# A minibinder against a Saccharopolyspora DUF86 domain-containing protein

The starting design is a 70-residue minibinder that rests its first and third helices against a mostly helical face of a DUF86 domain-containing protein from Saccharopolyspora. All structures and binding effects described here come from computation, and none is measured.

Target sequence: MLIVAEEGTALDSIDVSAPLRAMVRYGEMALEITPADRADLDSEIDEAALAQCLIIMGDAGKALPASFREENEHIPWTDMIELRDRLRHRYWETTAGLLWREAQAIPRLLPQIRAILGSVESR

Starting design: MTKRERLLRELEELGYTEEDVKEFAAENPDFDFEAVPDLSWKELKIYAAMYKFYRLVQNEEDEEEDDEDQ

This is the structural model for those sequences.
């Protein structure tokens, strides 16, 4: 039973686990889509899928309370959200190279996001 | 060729028509990739491509931004 009181209770009501799970799921999907060599990202369908994964990760970051992001500043939330804005609103300006480059951050980010999710879910 | 035209061509090579793509978007204007359990990599690719095609068409009709996100 939750008692509504302060921002801590509001964080519980917002359910930060769901956005974090989305980041993990779609980060993992992005890794599966992204080839080791930039030149092998040569399909518009694969580009669209990778872009969509990155958008969902940024959407999830945007859904987190600002206080939660401030407590976890080792994650580059602003970069993720700005990428999401670019891909969502100006997809026609993206290139395979840009998407491939942005995806290179995911192998380092995923373990950190999994650790945050594990901490939240152990409460 | 534009990104929209290339994307449609690739979808057509997999057996989808332009009408199939438009019907997907009309039935799923805010497709929730999170609400589809067991979404496979293949399904993600196709749905993302259809949604991006729809978004490219919408942009060409001079919409400045998605609704109130700004």
């Amino acid at each position: 039973m939750l008692i509504v009181a302060e921002e801590g209770t509001a964080l519980d009501s917002i359910d930060v686990s769901a956005p974090l799970r989305a980041m993990v799921r779609y980060g993992e999907m992005a890794l599966e889509i992204t080839p080791a060599d930039r030149a092998d990202l040569d399909s518009e369908i694969d580009e669209a899928a990778l872009a969509q994964c990155l958008i969902i990760m940024g959407d999830a970051g945007k859904a987190l309370p600002a206080s939660f992001r401030e407590e976890n500043e080792h994650i580059p939330w602003t970069d993720m959200i700005e990428l999401r804005d670019r891909l969502r609103h100006r997809y026609w300006e993206t290139t395979a190279g840009l998407l491939w480059r942005e995806a290179q951050a995911i192998p380092r980010l995923l373990p950190q996001i999994r650790a945050i999710l594990g901490s939240v879910e152990s409460r | 060729m534009t990104k929209r035209e290339r994307l449609l061509r690739e979808l057509e090579e997999l057996g989808y028509t332009e009408e199939d793509v438009k019907e997907f978007a009309a039935e799923n204007p805010d497709f929730d990739f999170e609400a589809v359990p067991d979404l496979s990599w293949k399904e993600l690719k196709i749905y993302a491509a259809m949604y991006k095609f729809y978004r490219l068409v919408q942009n060409e009709e001079d919409e400045e931004e998605d609704d109130e996100d700004q």

Binder helix 1 meets target Ser43, Glu44, Ile45 and Glu47. Helix 3 runs from target Tyr26 and Met29, past Gln52, to Tyr91 and Trp92.

## Step 1: p.Asn59His

Binder Asn59, in helix 3, lies against target Trp92. Histidine is superior by the score and is carried forward. It touches both target Tyr91 and Trp92, suggesting that its compact, polar ring suits this aromatic patch.

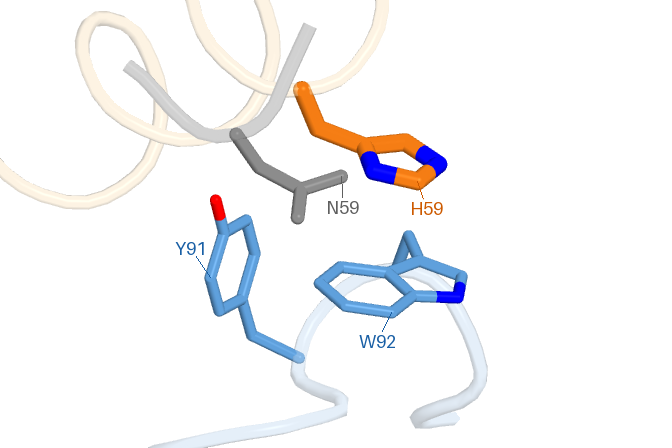
p.Asn59His, with the old side chain gray, the new one orange, and target Tyr91 and Trp92 blue. Here and below, any dashes link polar atoms that lie close in one sampled model; some don't hold up in repeat predictions, and the text doesn't count them.

## Step 2: p.Phe33Ala and p.Leu44Phe

Binder loop residue Phe33 touches target Gln52 and Ile56, while Leu44 in helix 3 touches target Tyr26 and Met29. The variant is predicted to bind more tightly and becomes the running best. Binder Ala33 only grazes target Arg88, but Phe44 keeps leucine's partners and adds target Ala49, Gln52, Cys53 and Ile56. The ring probably fills this pocket better, although neither substitution is tested alone.

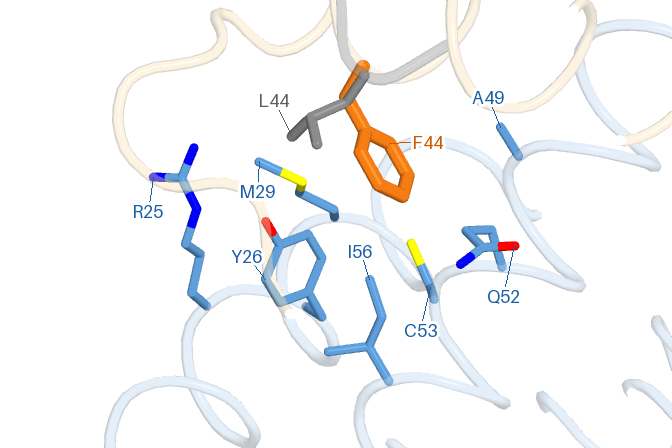
p.Leu44Phe among target Tyr26, Met29, Ala49, Gln52, Cys53 and Ile56.

## Step 3: p.Trp41Glu

In binder helix 3, Trp41 covers target Met29, Glu32 and Ile33. Glutamate proves superior by the score and joins the running best. It keeps only the Met29 contact and sits near the like-charged Glu32, while binder Lys45 shifts from target Ile45 to Ile33. These contacts do not readily explain the gain.

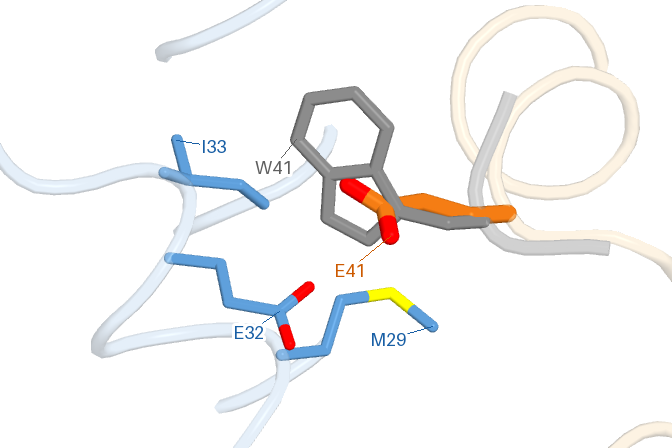
p.Trp41Glu beside target Met29, Glu32 and Ile33.

## Step 4: p.Ala35Ser

Ala35, in the binder loop, rests on target Tyr26. With serine, predicted binding is weaker, so alanine stays. Serine finds no lasting partner, perhaps because its hydroxyl suits the aromatic surface less than a bare methyl does.

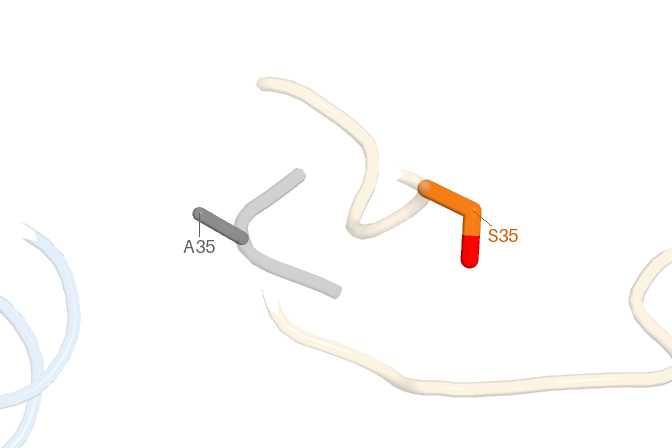
p.Ala35Ser, with the old binder overlaid on the new pose and no target residue near enough to draw.

## Step 5: p.Arg55Lys and p.Leu56Lys

In binder helix 3, Arg55 hydrogen-bonds to the backbone of target Arg88, and Leu56 touches target Tyr91 and Trp92. The pair is far inferior by the score and is dropped. Binder Lys55 loses steady contact, Lys56 keeps only target Trp92, and the pose shifts. The lost bond, the reduced nonpolar packing or both may be responsible.

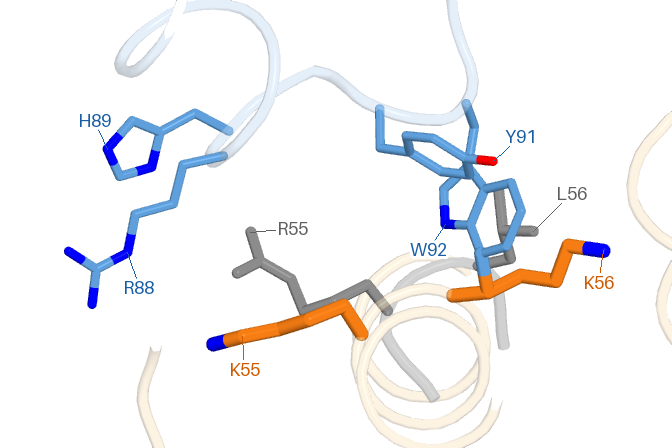
p.Arg55Lys and p.Leu56Lys near target Arg88, His89, Tyr91 and Trp92.

## Step 6: p.Glu10Phe

Glu10, in binder helix 1, hydrogen-bonds to target Ser43 and the backbone of target Glu44 and Ile45. The phenylalanine variant is predicted to bind far more weakly and is discarded. The ring finds no stable contact, the binder moves, and its Lys3 and Leu7 lose contacts too. Glutamate probably anchors helix 1 by capping exposed backbone amides at the start of a target helix.

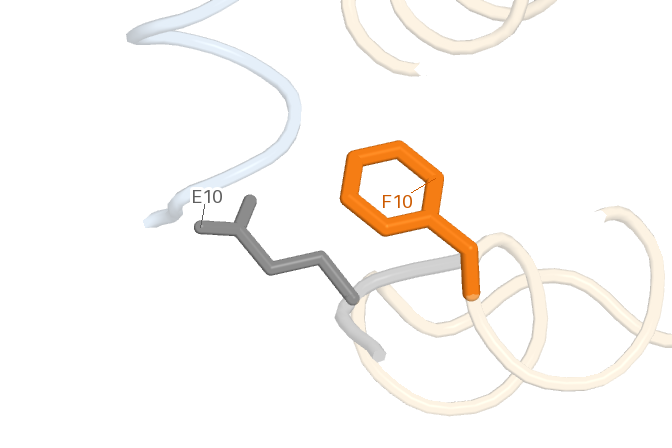
p.Glu10Phe, with the old binder superimposed on the new pose and no target residue within drawing range.

## Step 7: p.Phe31Leu and p.Lys42Glu

Binder loop residue Phe31 touches target Gln52, while Lys42 in helix 3 has no regular partner. Together the substitutions are inferior by the score, and neither is kept. Binder Leu31 still meets target Gln52 and Glu42 remains free, but the backbone of binder Asp32 loses its hydrogen bond to Gln52. Either the smaller side chain or the charge reversal could matter.

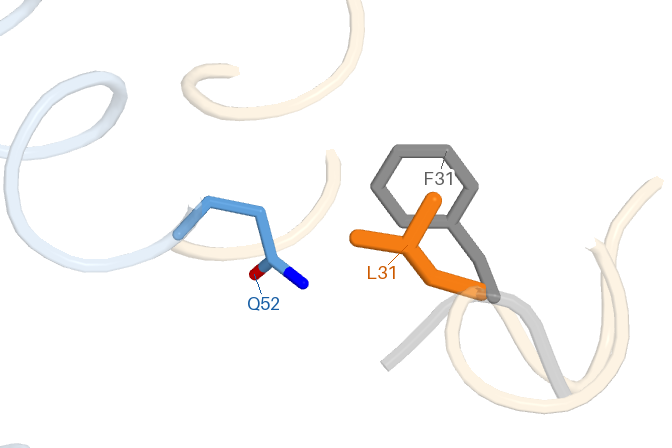
p.Phe31Leu beside target Gln52.

## Step 8: p.Ala49Phe

Binder Ala49, in helix 3, sits against target Ile45. Predicted binding is far weaker with phenylalanine, and the running best stands. The ring reaches target Glu44, Ile45 and Ala48, while binder Leu14 replaces Leu7 against Ile45. The added bulk probably disturbs a close fit involving both binder helices.

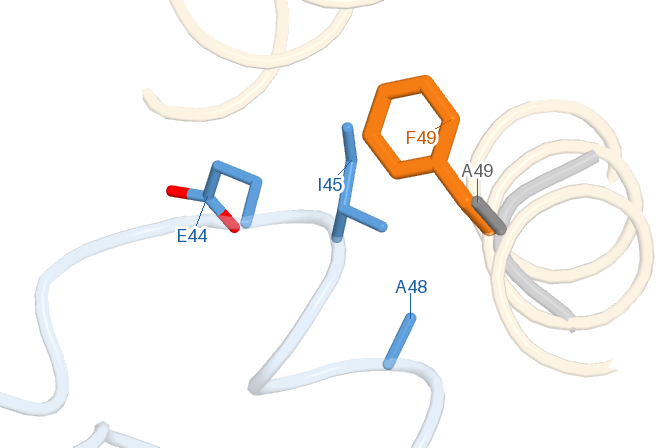
p.Ala49Phe with target Glu44, Ile45 and Ala48.

## Step 9: p.His59Ile

In the running best, binder His59 touches target Trp92. Isoleucine is inferior by the score and is set aside. It meets target Tyr91 instead, while binder Lys3 loses Tyr91 and binder Lys52 loses its bond to target Gln52. A branched side chain may match the flat indole less well.

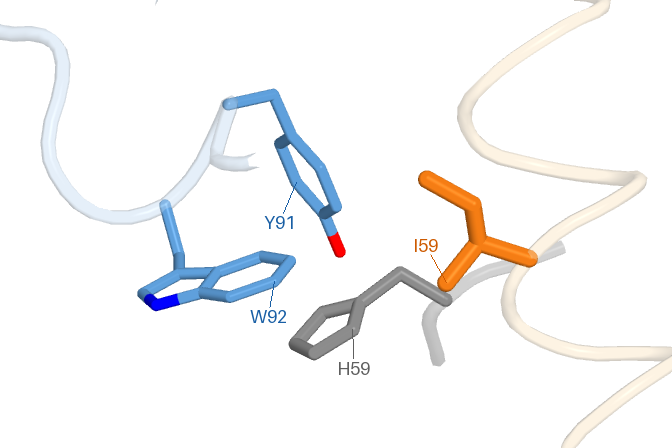
p.His59Ile next to target Tyr91 and Trp92.

## Step 10: p.Phe44Gln

Binder Phe44 occupies the pocket lined by target Tyr26, Met29, Ala49, Gln52, Cys53 and Ile56. With glutamine the design is predicted to bind more weakly, so phenylalanine remains. Glutamine hydrogen-bonds to Tyr26 but touches only it and Met29, apparently a poor exchange for a filled pocket.

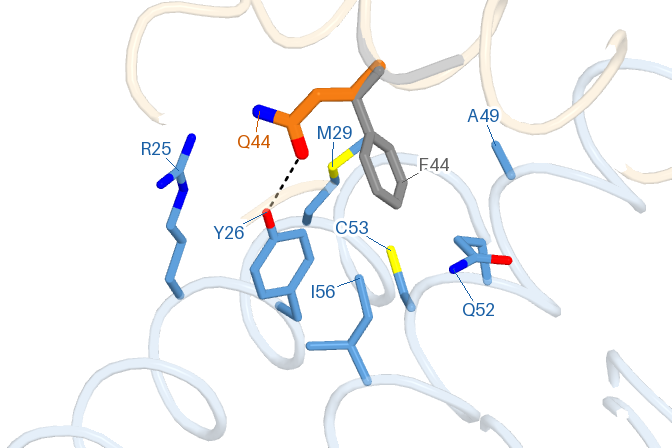
p.Phe44Gln amid target Tyr26, Met29, Ala49, Gln52, Cys53 and Ile56.

## Step 11: p.Lys3Arg

Lys3, in binder helix 1, forms salt bridges with target Glu44 and Glu47 and touches target Tyr91. Arginine comes out inferior by the score and is not adopted. It trades those contacts for a hydrogen bond to the backbone of target Thr94, suggesting that shape matters here as well as charge.

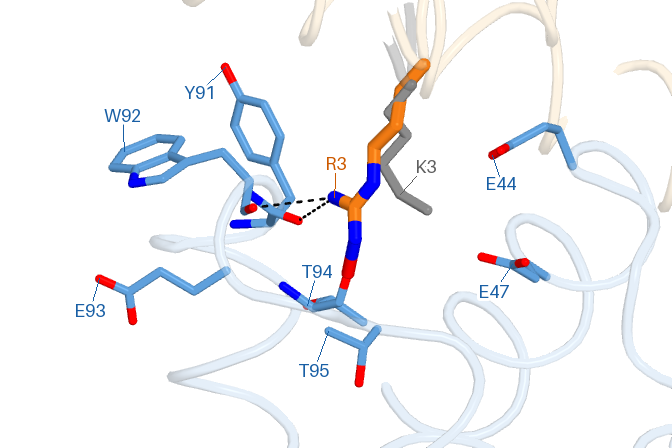
p.Lys3Arg near target Glu44, Glu47, Tyr91 and Thr94.

## Step 12: p.Glu41Arg and p.Arg55Leu

Binder Glu41 touches target Met29 near Glu32, and binder Arg55 bonds to the backbone of target Arg88. The variant is about level by the score, leaving the running best unchanged. Arg41 forms a salt bridge with target Glu32, while Leu55 only brushes target Arg88, Tyr91 and Trp92. A gain may offset a loss, or both effects may be small.

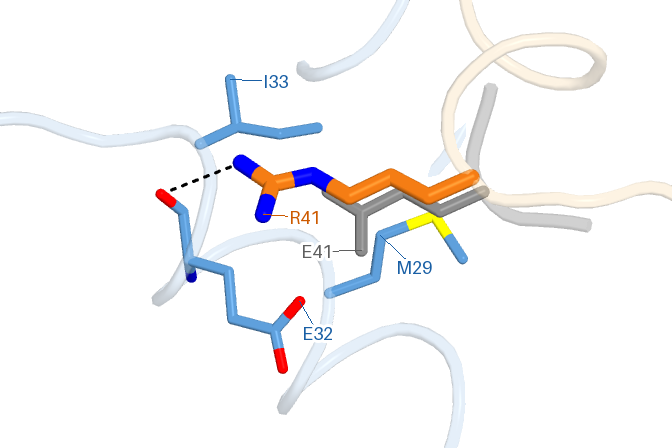
p.Glu41Arg alongside target Met29, Glu32 and Ile33.

## Step 13: p.Glu10Ile and p.Phe44Tyr

Binder Glu10 bonds to target Ser43 through Ile45, and binder Phe44 fills the pocket beside target Tyr26. Far weaker binding is predicted, and both substitutions are dropped. Ile10 merely touches target Ile45. Tyr44 loses target Ile56 but hydrogen-bonds to the backbone of target Ala49 and Cys53. Step 6 makes the missing carboxylate a plausible cause, though tyrosine's share is unknown.

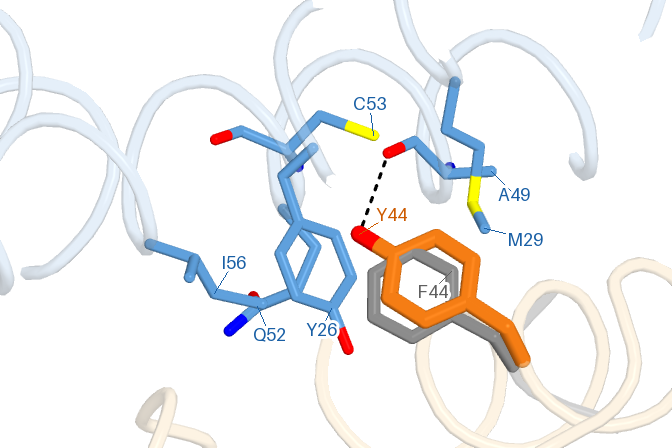
p.Phe44Tyr with target Tyr26, Met29, Ala49, Gln52, Cys53 and Ile56.

## Step 14: p.Glu41Arg and p.His59Tyr

Binder Glu41 and His59 touch target Met29 and Trp92, respectively. By the score this combination is inferior, so the running best holds. Arg41 again pairs with target Glu32, and Tyr59 retains Trp92. The contacts offer no clear explanation, and neither substitution is isolated.

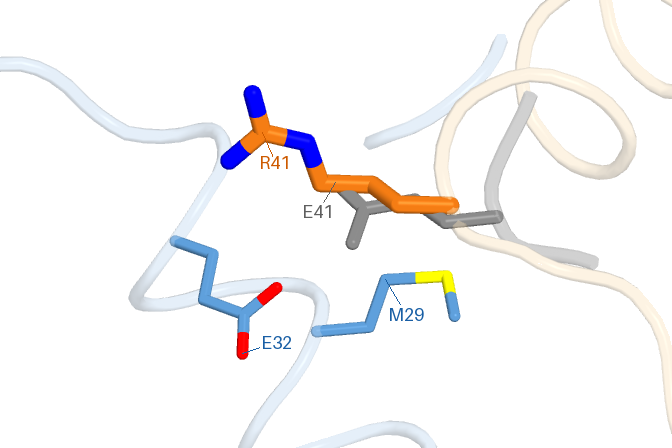
p.Glu41Arg near target Met29 and Glu32.

## Step 15: p.Glu10Lys

Binder Glu10 holds target Ser43, Glu44 and Ile45 through hydrogen bonds. The lysine variant is predicted to bind more weakly and is not retained. Lysine touches only Ile45, which binder Leu7 loses. Although the surrounding target surface is acidic, this position appears to need a hydrogen-bond acceptor.

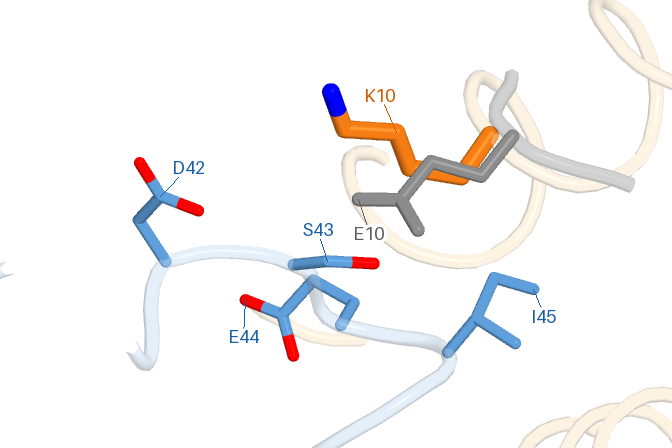
p.Glu10Lys beside target Asp42, Ser43, Glu44 and Ile45.

## Step 16: p.Ala35His

Binder Ala35 leans on target Tyr26. Histidine is inferior by the score, and alanine stays. The new side chain has no persistent contact, and binder Val36 settles against Tyr26 instead. As with serine, a larger, more polar group seems to fit poorly.

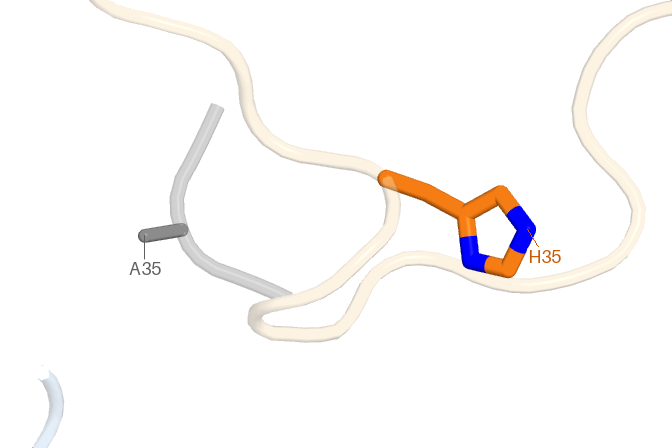
p.Ala35His, with the old binder placed on the new pose and no target residue close enough to show.

## Step 17: p.Leu39Ile

Binder loop residue Leu39 hydrogen-bonds through its backbone to target Arg25. Predicted binding is essentially unchanged, and leucine is kept. Isoleucine preserves the bond, as expected for a main-chain interaction. The bond from binder Asp32 to target Gln52 disappears here as in many inferior variants, so its loss alone probably does not explain them.

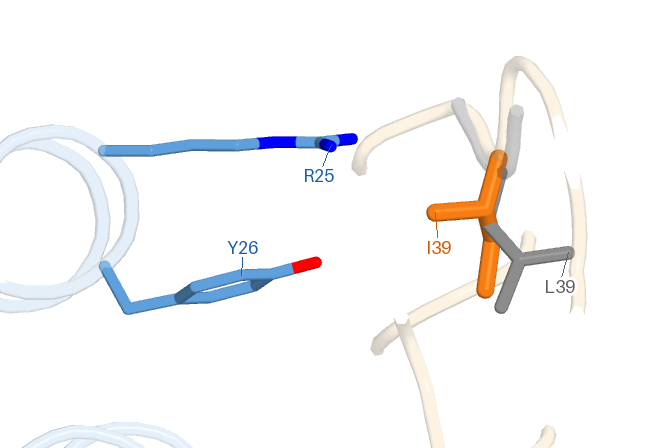
p.Leu39Ile next to target Arg25 and Tyr26.

## The final design and what the target favors

The overall best comes from step 3 and carries p.Phe33Ala, p.Trp41Glu, p.Leu44Phe and p.Asn59His. It is far superior to the start by the score, and its interface is predicted with confidence.

Final design: MTKRERLLRELEELGYTEEDVKEFAAENPDFDAEAVPDLSEKEFKIYAAMYKFYRLVQHEEDEEEDDEDQ

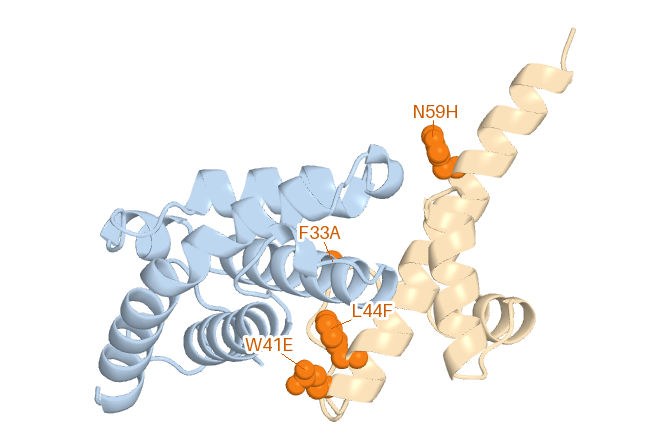
The final complex, with the target pale blue, the binder pale orange and side chains that differ from the start as orange spheres.

The predictions favor a carboxylate at binder position 10 to bond with target Ser43 through Ile45, and lysine at position 3 for target Glu44 and Glu47. Along binder helix 3, they favor phenylalanine at 44 for the pocket between target Tyr26 and Ile56, and histidine at 59 against target Trp92. Binder Arg55 and Leu56 are reasonable to keep, though neither is tested alone, and glutamate is preferred to tryptophan at 41.

The predictions also favor alanine at binder positions 35 and 49, against target Tyr26 and Ile45. They weigh most heavily against bulk at 49, paired lysines at 55 and 56, and a hydrophobic replacement for binder Glu10.